# Substitutions in a nanobody against a Povalibacter dehydratase

The target is 3-hydroxymyristoyl/3-hydroxydecanoyl-(acyl carrier protein) dehydratase from Povalibacter.

Target sequence: MLRIPEIGRVQRTDTGVRLDFAVPASLEYFEGHFPGCALLPGVVQIGWAIEFARQHIPFDASFRSLAGVKFTRVIQPGASITLLLSFDRDRNELTFEYQVDGQPCSGGRALFEVIR

Starting nanobody, numbered sequentially: QVQLVESGGGLVRPGGSLRLSCAASGSPYLFLLMGWYRQAPGKQRELVARIDILGSINYADSVKGRFTISRDNAKNAVYLQMNSLKPEDTAVYYCNALTIHKGAEEYWGQGTQVTVSS

This is the structural model for those sequences.
Amino acid sequence: MLRIPEIGRVQRTDTGVRLDFAVPASLEYFEGHFPGCALLPGVVQIGWAIEFARQHIPFDASFRSLAGVKFTRVIQPGASITLLLSFDRDRNELTFEYQVDGQPCSGGRALFEVIR
Amino acid sequence: QVQLVESGGGLVRPGGSLRLSCAASGSPYLFLLMGWYRQAPGKQRELVARIDILGSINYADSVKGRFTISRDNAKNAVYLQMNSLKPEDTAVYYCNALTIHKGAEEYWGQGTQVTVSS
Repeated sequence: MLRIPEIGRVQRTDTGVRLDFAVPASLEYFEGHFPGCALLPGVVQIGWAIEFARQHIPFDASFRSLAGVKFTRVIQPGASITLLLSFDRDRNELTFEYQVDGQPCSGGRALFEVIR
Repeated sequence: QVQLVESGGGLVRPGGSLRLSCAASGSPYLFLLMGWYRQAPGKQRELVARIDILGSINYADSVKGRFTISRDNAKNAVYLQMNSLKPEDTAVYYCNALTIHKGAEEYWGQGTQVTVSS
């Protein structure tokens, strides 16, 4: 029962990371929560992007909202993913983009607020 | 440790309204999906309504047009406005939330009774 994939390769950049991993071959855990979907749900893509950003990019802020989220290509179970993550510390904004075979599949921004 | 705390249940006459509230206490996790399930005596627990972080909403057919779900991300709260209540809506209503933090954990409230009766 794999809920968060294992990261295969990590490449650090100036503002973030590039992560390579495989989508689990079975998405059964999510099927009960997202019925009728045999593909990687967009909500799961957002959740993984935020979770991986917290693990690989140090920032201390709370999630508030999403902006500019687009899903342009479906992601199949078992797909090999490149996930590009960058964090703008002045705006507290995470930018994410999922790619399969070099083709963008989804992306957007997650807006955060510093807890004072 | 996350706890979901429900409120707003009670006894109401047919045609009445109730508003259920559920708030997460504890760590400020990201909840991908929040919603309400219900279970009447002798029946299986069923989905009533749920709302995801993108704002996508699903309702059971039996409540469409009568119930409205909403969420507040800043408070990690979910709400169910129940209008035009019928006796068949009588059940224990459970808050449910799914997070991906620390292994994609699912949380349930302890339930709140809704009784619709003359």

All structures and changes in binding described here come from computation, not experiment.

## D52R + K102M

The binder's Asp52, in CDR2, rests against target Val43, while Lys102 in CDR3 grazes target Glu51. This mutant is a far poorer predicted binder than the starting design, and no reliable complex emerges. Arginine may be too long for the space beside Val43, though either substitution could be responsible.

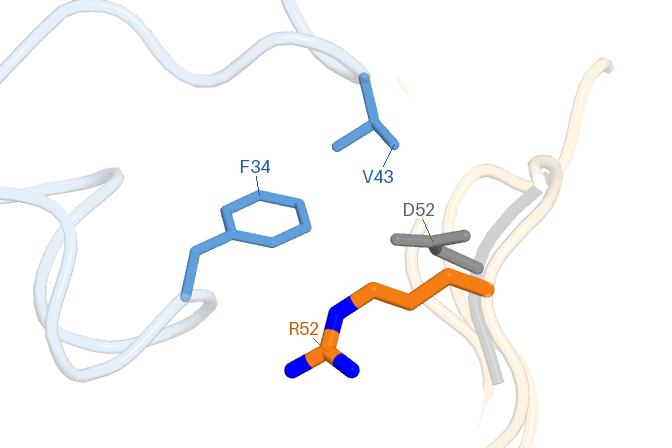
D52R beside target Phe34 and Val43, with the old side chain gray, the new one orange and the target blue. Only one of the repeated predictions is pictured each time, with dashes for its possible hydrogen bonds; the discussion ignores those that don't recur across predictions.

## L32Y + D52E

Leu32 in CDR1 meets target Val43 and Gly47, and Asp52 shares the Val43 contact. Replacing both is predicted to impair binding severely. The mutant has no dependable placement, perhaps because two larger side chains crowd the same helix.

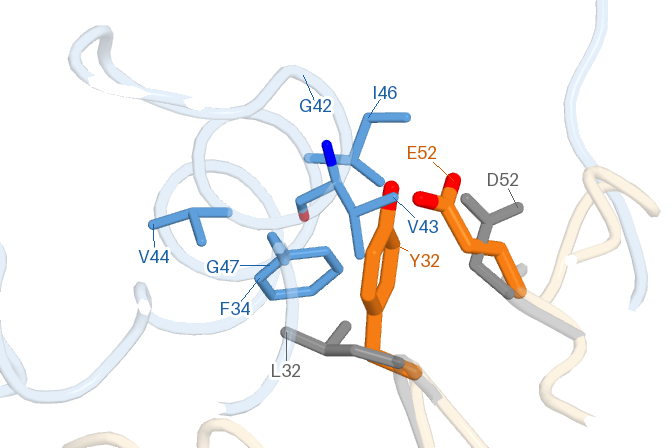
L32Y and D52E near target Val43, Val44 and Gly47.

## G103R + E106Y

In CDR3, Gly103 only brushes target Arg3 and Ile4, and Glu106 hardly reaches target His33. The pair is predicted to improve binding, and this mutant becomes the incumbent, the best design so far.

Arg103 lies along target Met1 and Arg3, and Tyr106 settles against His33. Framework Asn73 also gains a hydrogen bond to the backbone of target Arg64. The added contact plausibly outweighs repulsion between Arg103 and Arg3.

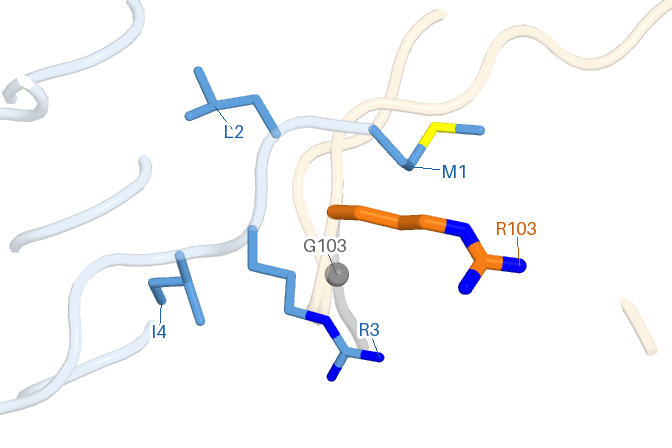
G103R beside target Met1, Leu2, Arg3 and Ile4.

## L98F + I100V + R103V + A104M

Within CDR3, Leu98 contacts target His33 and Phe34, Ile100 target Gly47 and Trp48, and Arg103 target Met1 and Arg3. The backbone of Ala104 hydrogen-bonds to target Tyr29. Together the substitutions are expected to hurt badly.

Phe98 moves to target Leu2 and Phe30, Val100 shifts toward target Ile50 and Glu51, and Met104 takes over Trp48. Val103 keeps Met1. The loop apparently rearranges at the expense of its earlier fit.

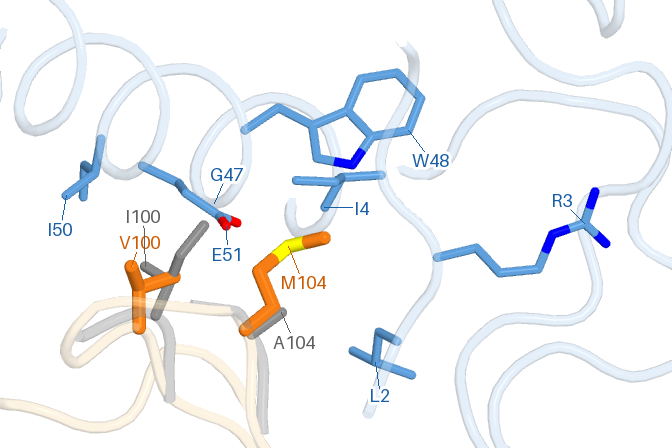
A104M and I100V near target Leu2, Gly47, Trp48 and Glu51.

## L32Q + I53R + I100L + A104G

Leu32 and Ile100 flank target Gly47, and Ala104 sits against target Tyr29. Ile53, in CDR2, touches target Val43, Ile46, Phe63 and Leu66. Predicted binding weakens drastically, leaving no credible complex. Burying glutamine and arginine against nonpolar surface is a likely cost, although the CDR3 changes may contribute.

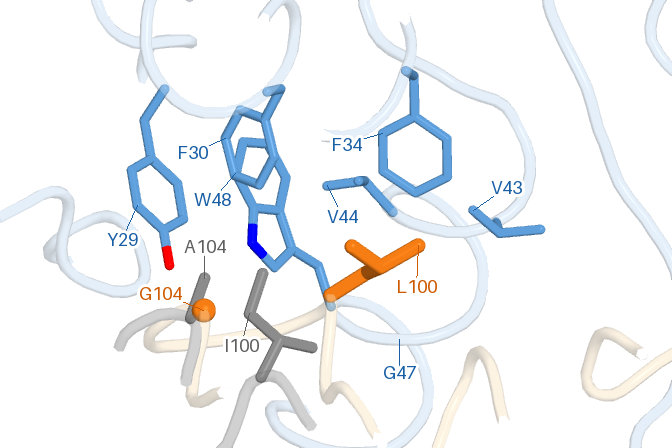
I100L and A104G near target Tyr29, Gly47 and Trp48.

## L32M + R103F

Leu32 covers target Gly47, and Arg103 runs beside target Met1 and Arg3. The mutant is a poorer predicted binder than the incumbent. Met32 and Phe103 keep the same partners and the charge repulsion is gone, so the contacts do not explain the loss.

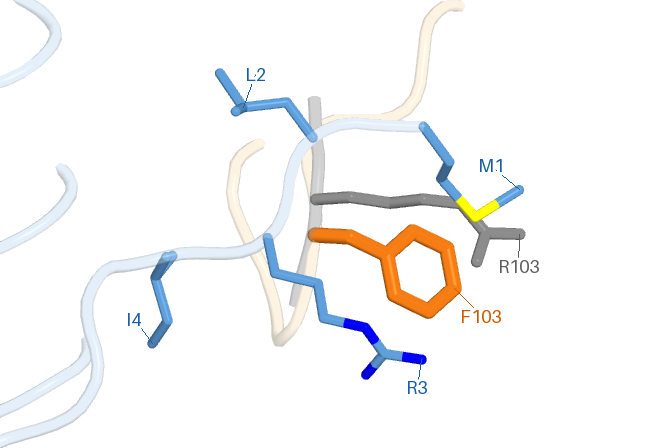
R103F next to target Met1 and Arg3.

## L54F + K102Y

Leu54 in CDR2 nestles among target Val43, Ile46, Leu66, Val69 and Phe71, while Lys102 forms a backbone-to-backbone hydrogen bond with target Ile4. These substitutions are predicted to diminish binding greatly.

The nanobody docks differently: Phe54 loses Val43 and Leu66, and Tyr102 ends up by target Arg54, Ser62 and Ile115. The hydrophobic pocket may fit leucine better than a rigid ring.

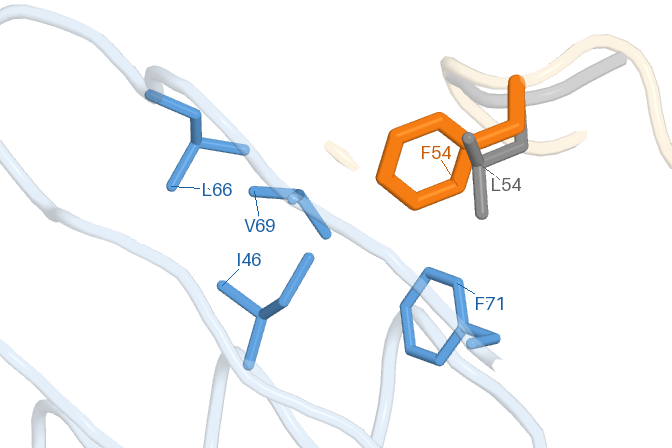
L54F among target Ile46, Leu66, Val69 and Phe71.

## L30G + K102T + A104P + Y106W

Leu30 in CDR1 contacts target Ile50 and Phe63. Lys102, Ala104 and Tyr106 engage target Ile4, Tyr29 and His33, respectively. Predicted binding is essentially unchanged, and the incumbent stays.

Gly30 gives up most of the leucine's contact. However, Thr102 reaches target Pro5 and Phe52, Pro104 adds target Phe30, and Trp106 hydrogen-bonds to His33. Gains and losses seem to cancel.

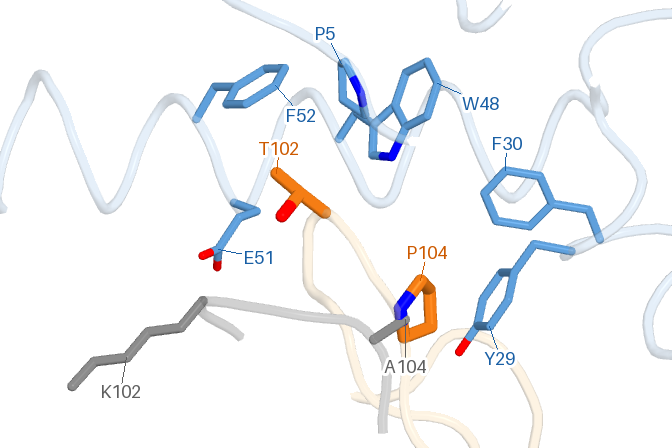
K102T and A104P near target Pro5, Tyr29, Phe30 and Phe52.

## I57T + Y106F

Ile57 in CDR2 has no lasting target contact, whereas Tyr106 leans on target His33. The mutant is predicted to bind about as well as the incumbent, which is retained. Thr57 stays clear of the target, and Phe106 keeps His33 while adding target Tyr29. The ring probably matters more here than its hydroxyl.

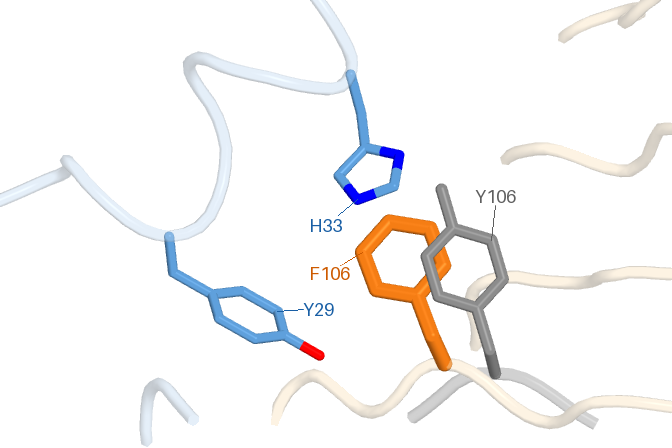
Y106F beside target Tyr29 and His33.

## I53K + L54I + L98F + R103G

Ile53 and Leu54 occupy the hydrophobic patch around target Ile46 and Leu66. Leu98 meets target His33 and Phe34, and Arg103 meets target Met1 and Arg3. The combination is predicted to weaken binding sharply, and no convincing complex forms. A lysine charge in that patch is a reasonable suspect, but it is not tested alone.

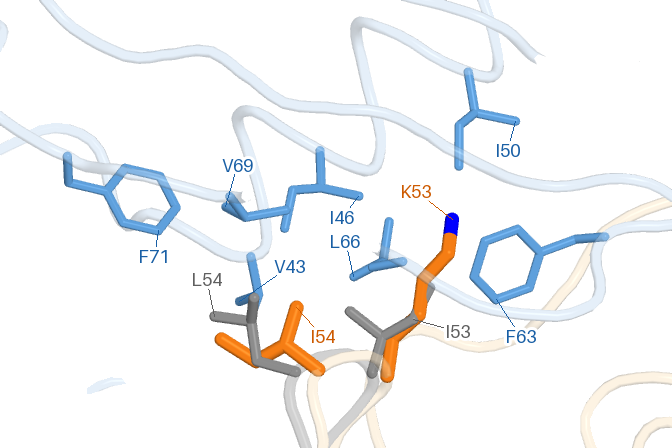
L54I and I53K near target Ile46, Phe63, Leu66 and Phe71.

## P28T + L30G

In CDR1, Pro28 makes no consistent contact, while Leu30 lies against target Ile50 and Phe63. This pair is expected to hurt binding.

Thr28 gains backbone hydrogen bonds with target Arg54 and Phe63, but Gly30 only skims Phe63. The binder also loses the Leu54 contact with target Leu66 and the Asn73 bond to target Arg64. Losing Leu30 may carry a cost that the earlier L30G mutant offset through CDR3.

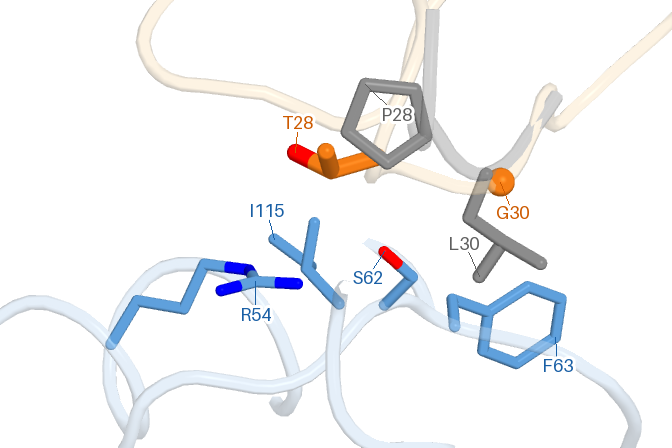
P28T and L30G near target Arg54, Ser62, Phe63 and Ile115.

## I53F + E105D

Ile53 sits among target Val43, Ile46, Phe63 and Leu66, and Glu105 in CDR3 lightly touches target Tyr29. The result is a much poorer predicted binder with no trustworthy placement. Since E105D is conservative and peripheral, the bulk of Phe53 is the likelier cause.

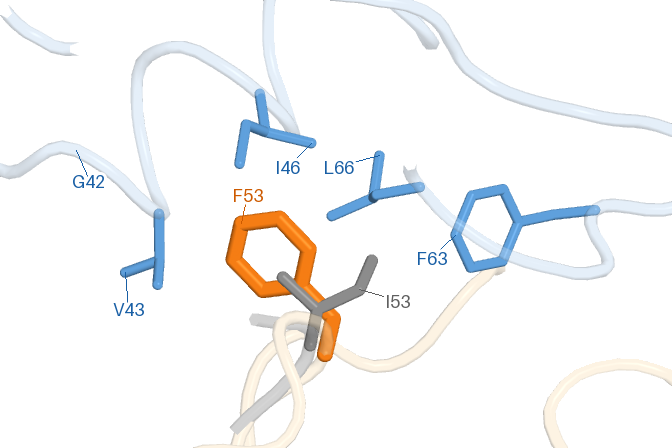
I53F near target Val43, Ile46, Phe63 and Leu66.

## L32K + R103Y

Leu32 faces target Gly47, and Arg103 adjoins target Met1 and Arg3. Changing them is predicted to impair binding heavily, with no well-defined complex. Lysine would bring an unpaired charge against a nonpolar helix face, which may explain much of the loss.

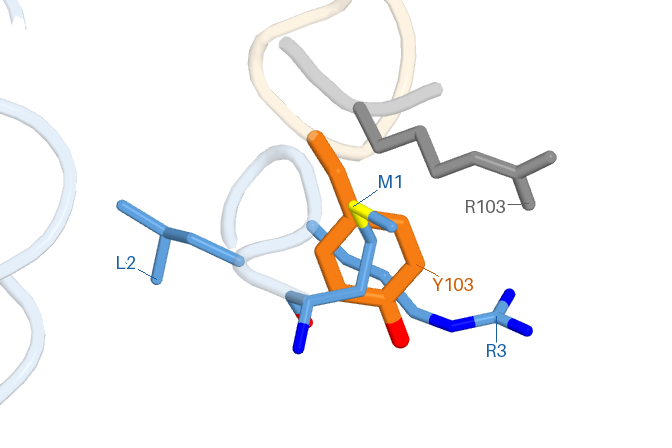
R103Y near target Met1, Leu2 and Arg3.

## L33I + H101R + A104L + E105R

Leu33 in CDR1 has no steady partner in the incumbent. His101 hydrogen-bonds to target Glu51, Ala104 contacts and hydrogen-bonds to target Tyr29, and Glu105 grazes that tyrosine. The substitutions are predicted to boost binding, and all pass into the new incumbent.

Ile33 reaches target Phe34, and Leu104 rests on Tyr29. Arg101 only brushes target Ile4 and Glu51, and Arg105 has no regular contact. Better hydrophobic packing may compensate for the lost hydrogen bonds, though no single substitution can be credited.

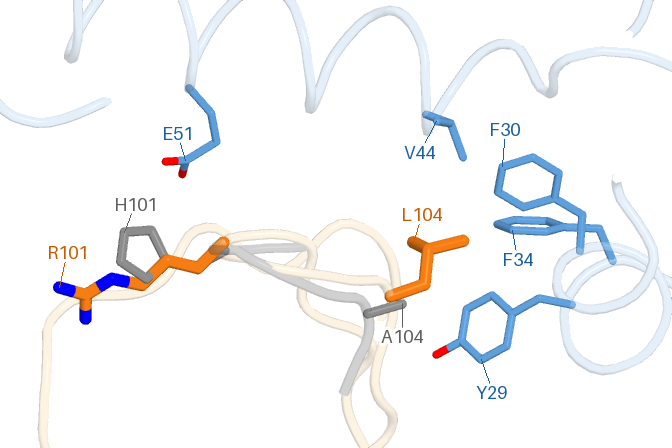
A104L and H101R near target Tyr29, Phe30, Phe34 and Glu51.

## L98F + R103V

Leu98 touches target His33 and Phe34, and Arg103 now touches only target Met1. This mutant is a better predicted binder and takes over as incumbent.

Phe98 meets Phe34, and Val103 keeps Met1 without placing a positive charge near target Arg3. Nearby, the binder's Ile100 regains target Ile4. Both substitutions appeared in the unfavorable mutant containing I100V and A104M, so those companions, or the different background, probably account for that result.

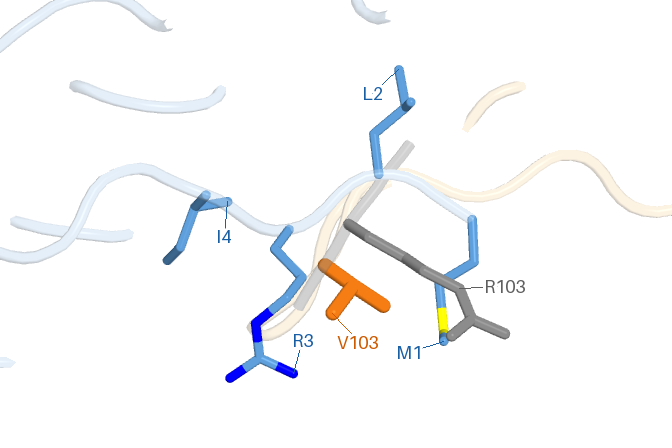
R103V beside target Met1, Leu2 and Arg3.

## L32F + L54Y + K102Y + L104F

Leu32 contacts target Val43 and Gly47, and Leu54 fills the pocket by target Val69 and Phe71. The backbones of Lys102 and Leu104 hydrogen-bond to target Glu51 and Leu2, respectively. Making them all aromatic is predicted to diminish binding steeply. No reliable arrangement is found, suggesting that these close-fitting sites cannot absorb so much bulk.

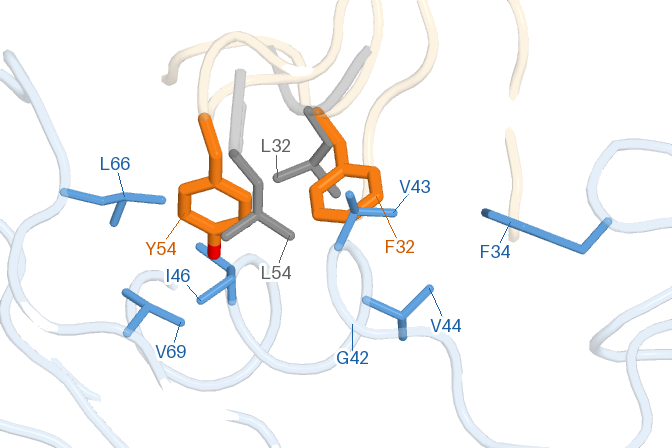
L54Y and L32F near target Val43, Ile46, Leu66 and Val69.

## L32W + F98L

Leu32 lies over target Val43 and Gly47, and Phe98 against target Phe34. The mutant is a far poorer predicted binder, without a dependable pose. Earlier incumbents accommodated Leu98, so tryptophan crowding the target helix is the more probable cause.

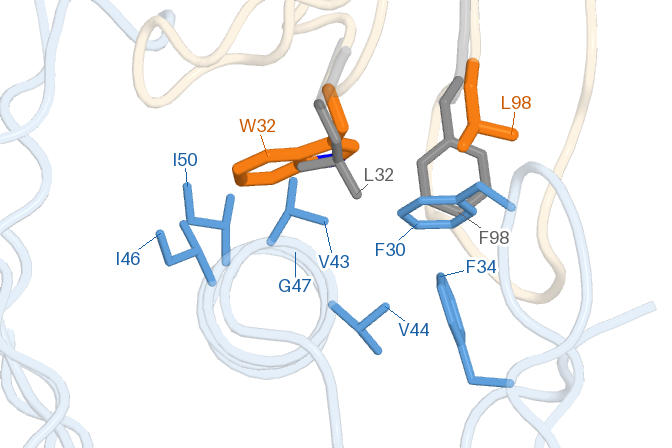
L32W and F98L near target Phe34, Val43 and Gly47.

## R50L + V103Y + L104F + Y106L

Arg50 in CDR2 just reaches target His33, which Tyr106 both contacts and hydrogen-bonds. Val103 touches target Met1, and Leu104 touches target Leu2 and Tyr29. These changes are expected to hurt considerably.

Leu50 meets His33 and Tyr103 adds target Arg3, but Leu106 loses contact and Phe104 trades Tyr29 for target Val44. CDR2 also loosens its hold on target Ile46 and Leu66. Disturbing CDR3 may thus unsettle the wider interface.

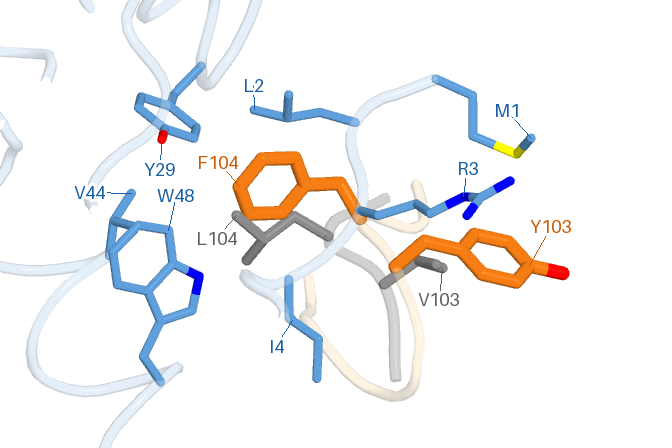
L104F and V103Y near target Met1, Leu2, Arg3 and Val44.

## What the target wants from a binder

The best design carries L33I + L98F + H101R + G103V + A104L + E105R + E106Y and is a far better predicted binder than the start, with a confidently modelled interface.

Final sequence: QVQLVESGGGLVRPGGSLRLSCAASGSPYLFLIMGWYRQAPGKQRELVARIDILGSINYADSVKGRFTISRDNAKNAVYLQMNSLKPEDTAVYYCNAFTIRKVLRYYWGQGTQVTVSS

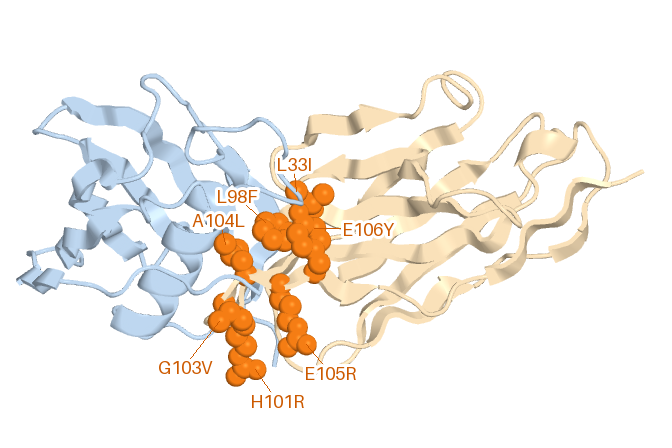
The final complex, with the target pale blue, the binder pale orange and side chains that differ from the start as orange spheres.

The predictions favor a core of medium-sized aliphatic side chains. Leu32 covers target Val43 and Gly47, while Ile53 and Leu54 fill the patch formed by target Ile46, Phe63, Leu66, Val69 and Phe71. Every mutant altering these binder positions fares worse, although each also carries other changes. Leu30 and Ile100 extend this nonpolar surface, and Asn73 hydrogen-bonds to the target backbone at Arg64.

Around the core, the predictions favor Ile33 and Phe98 against target Phe34, Val103 and Leu104 along the target's N-terminus, and an aromatic ring at position 106 against target His33. They argue against charges or large rings in the core, longer replacements for Asp52, and aromatic side chains at binder positions 102 to 104.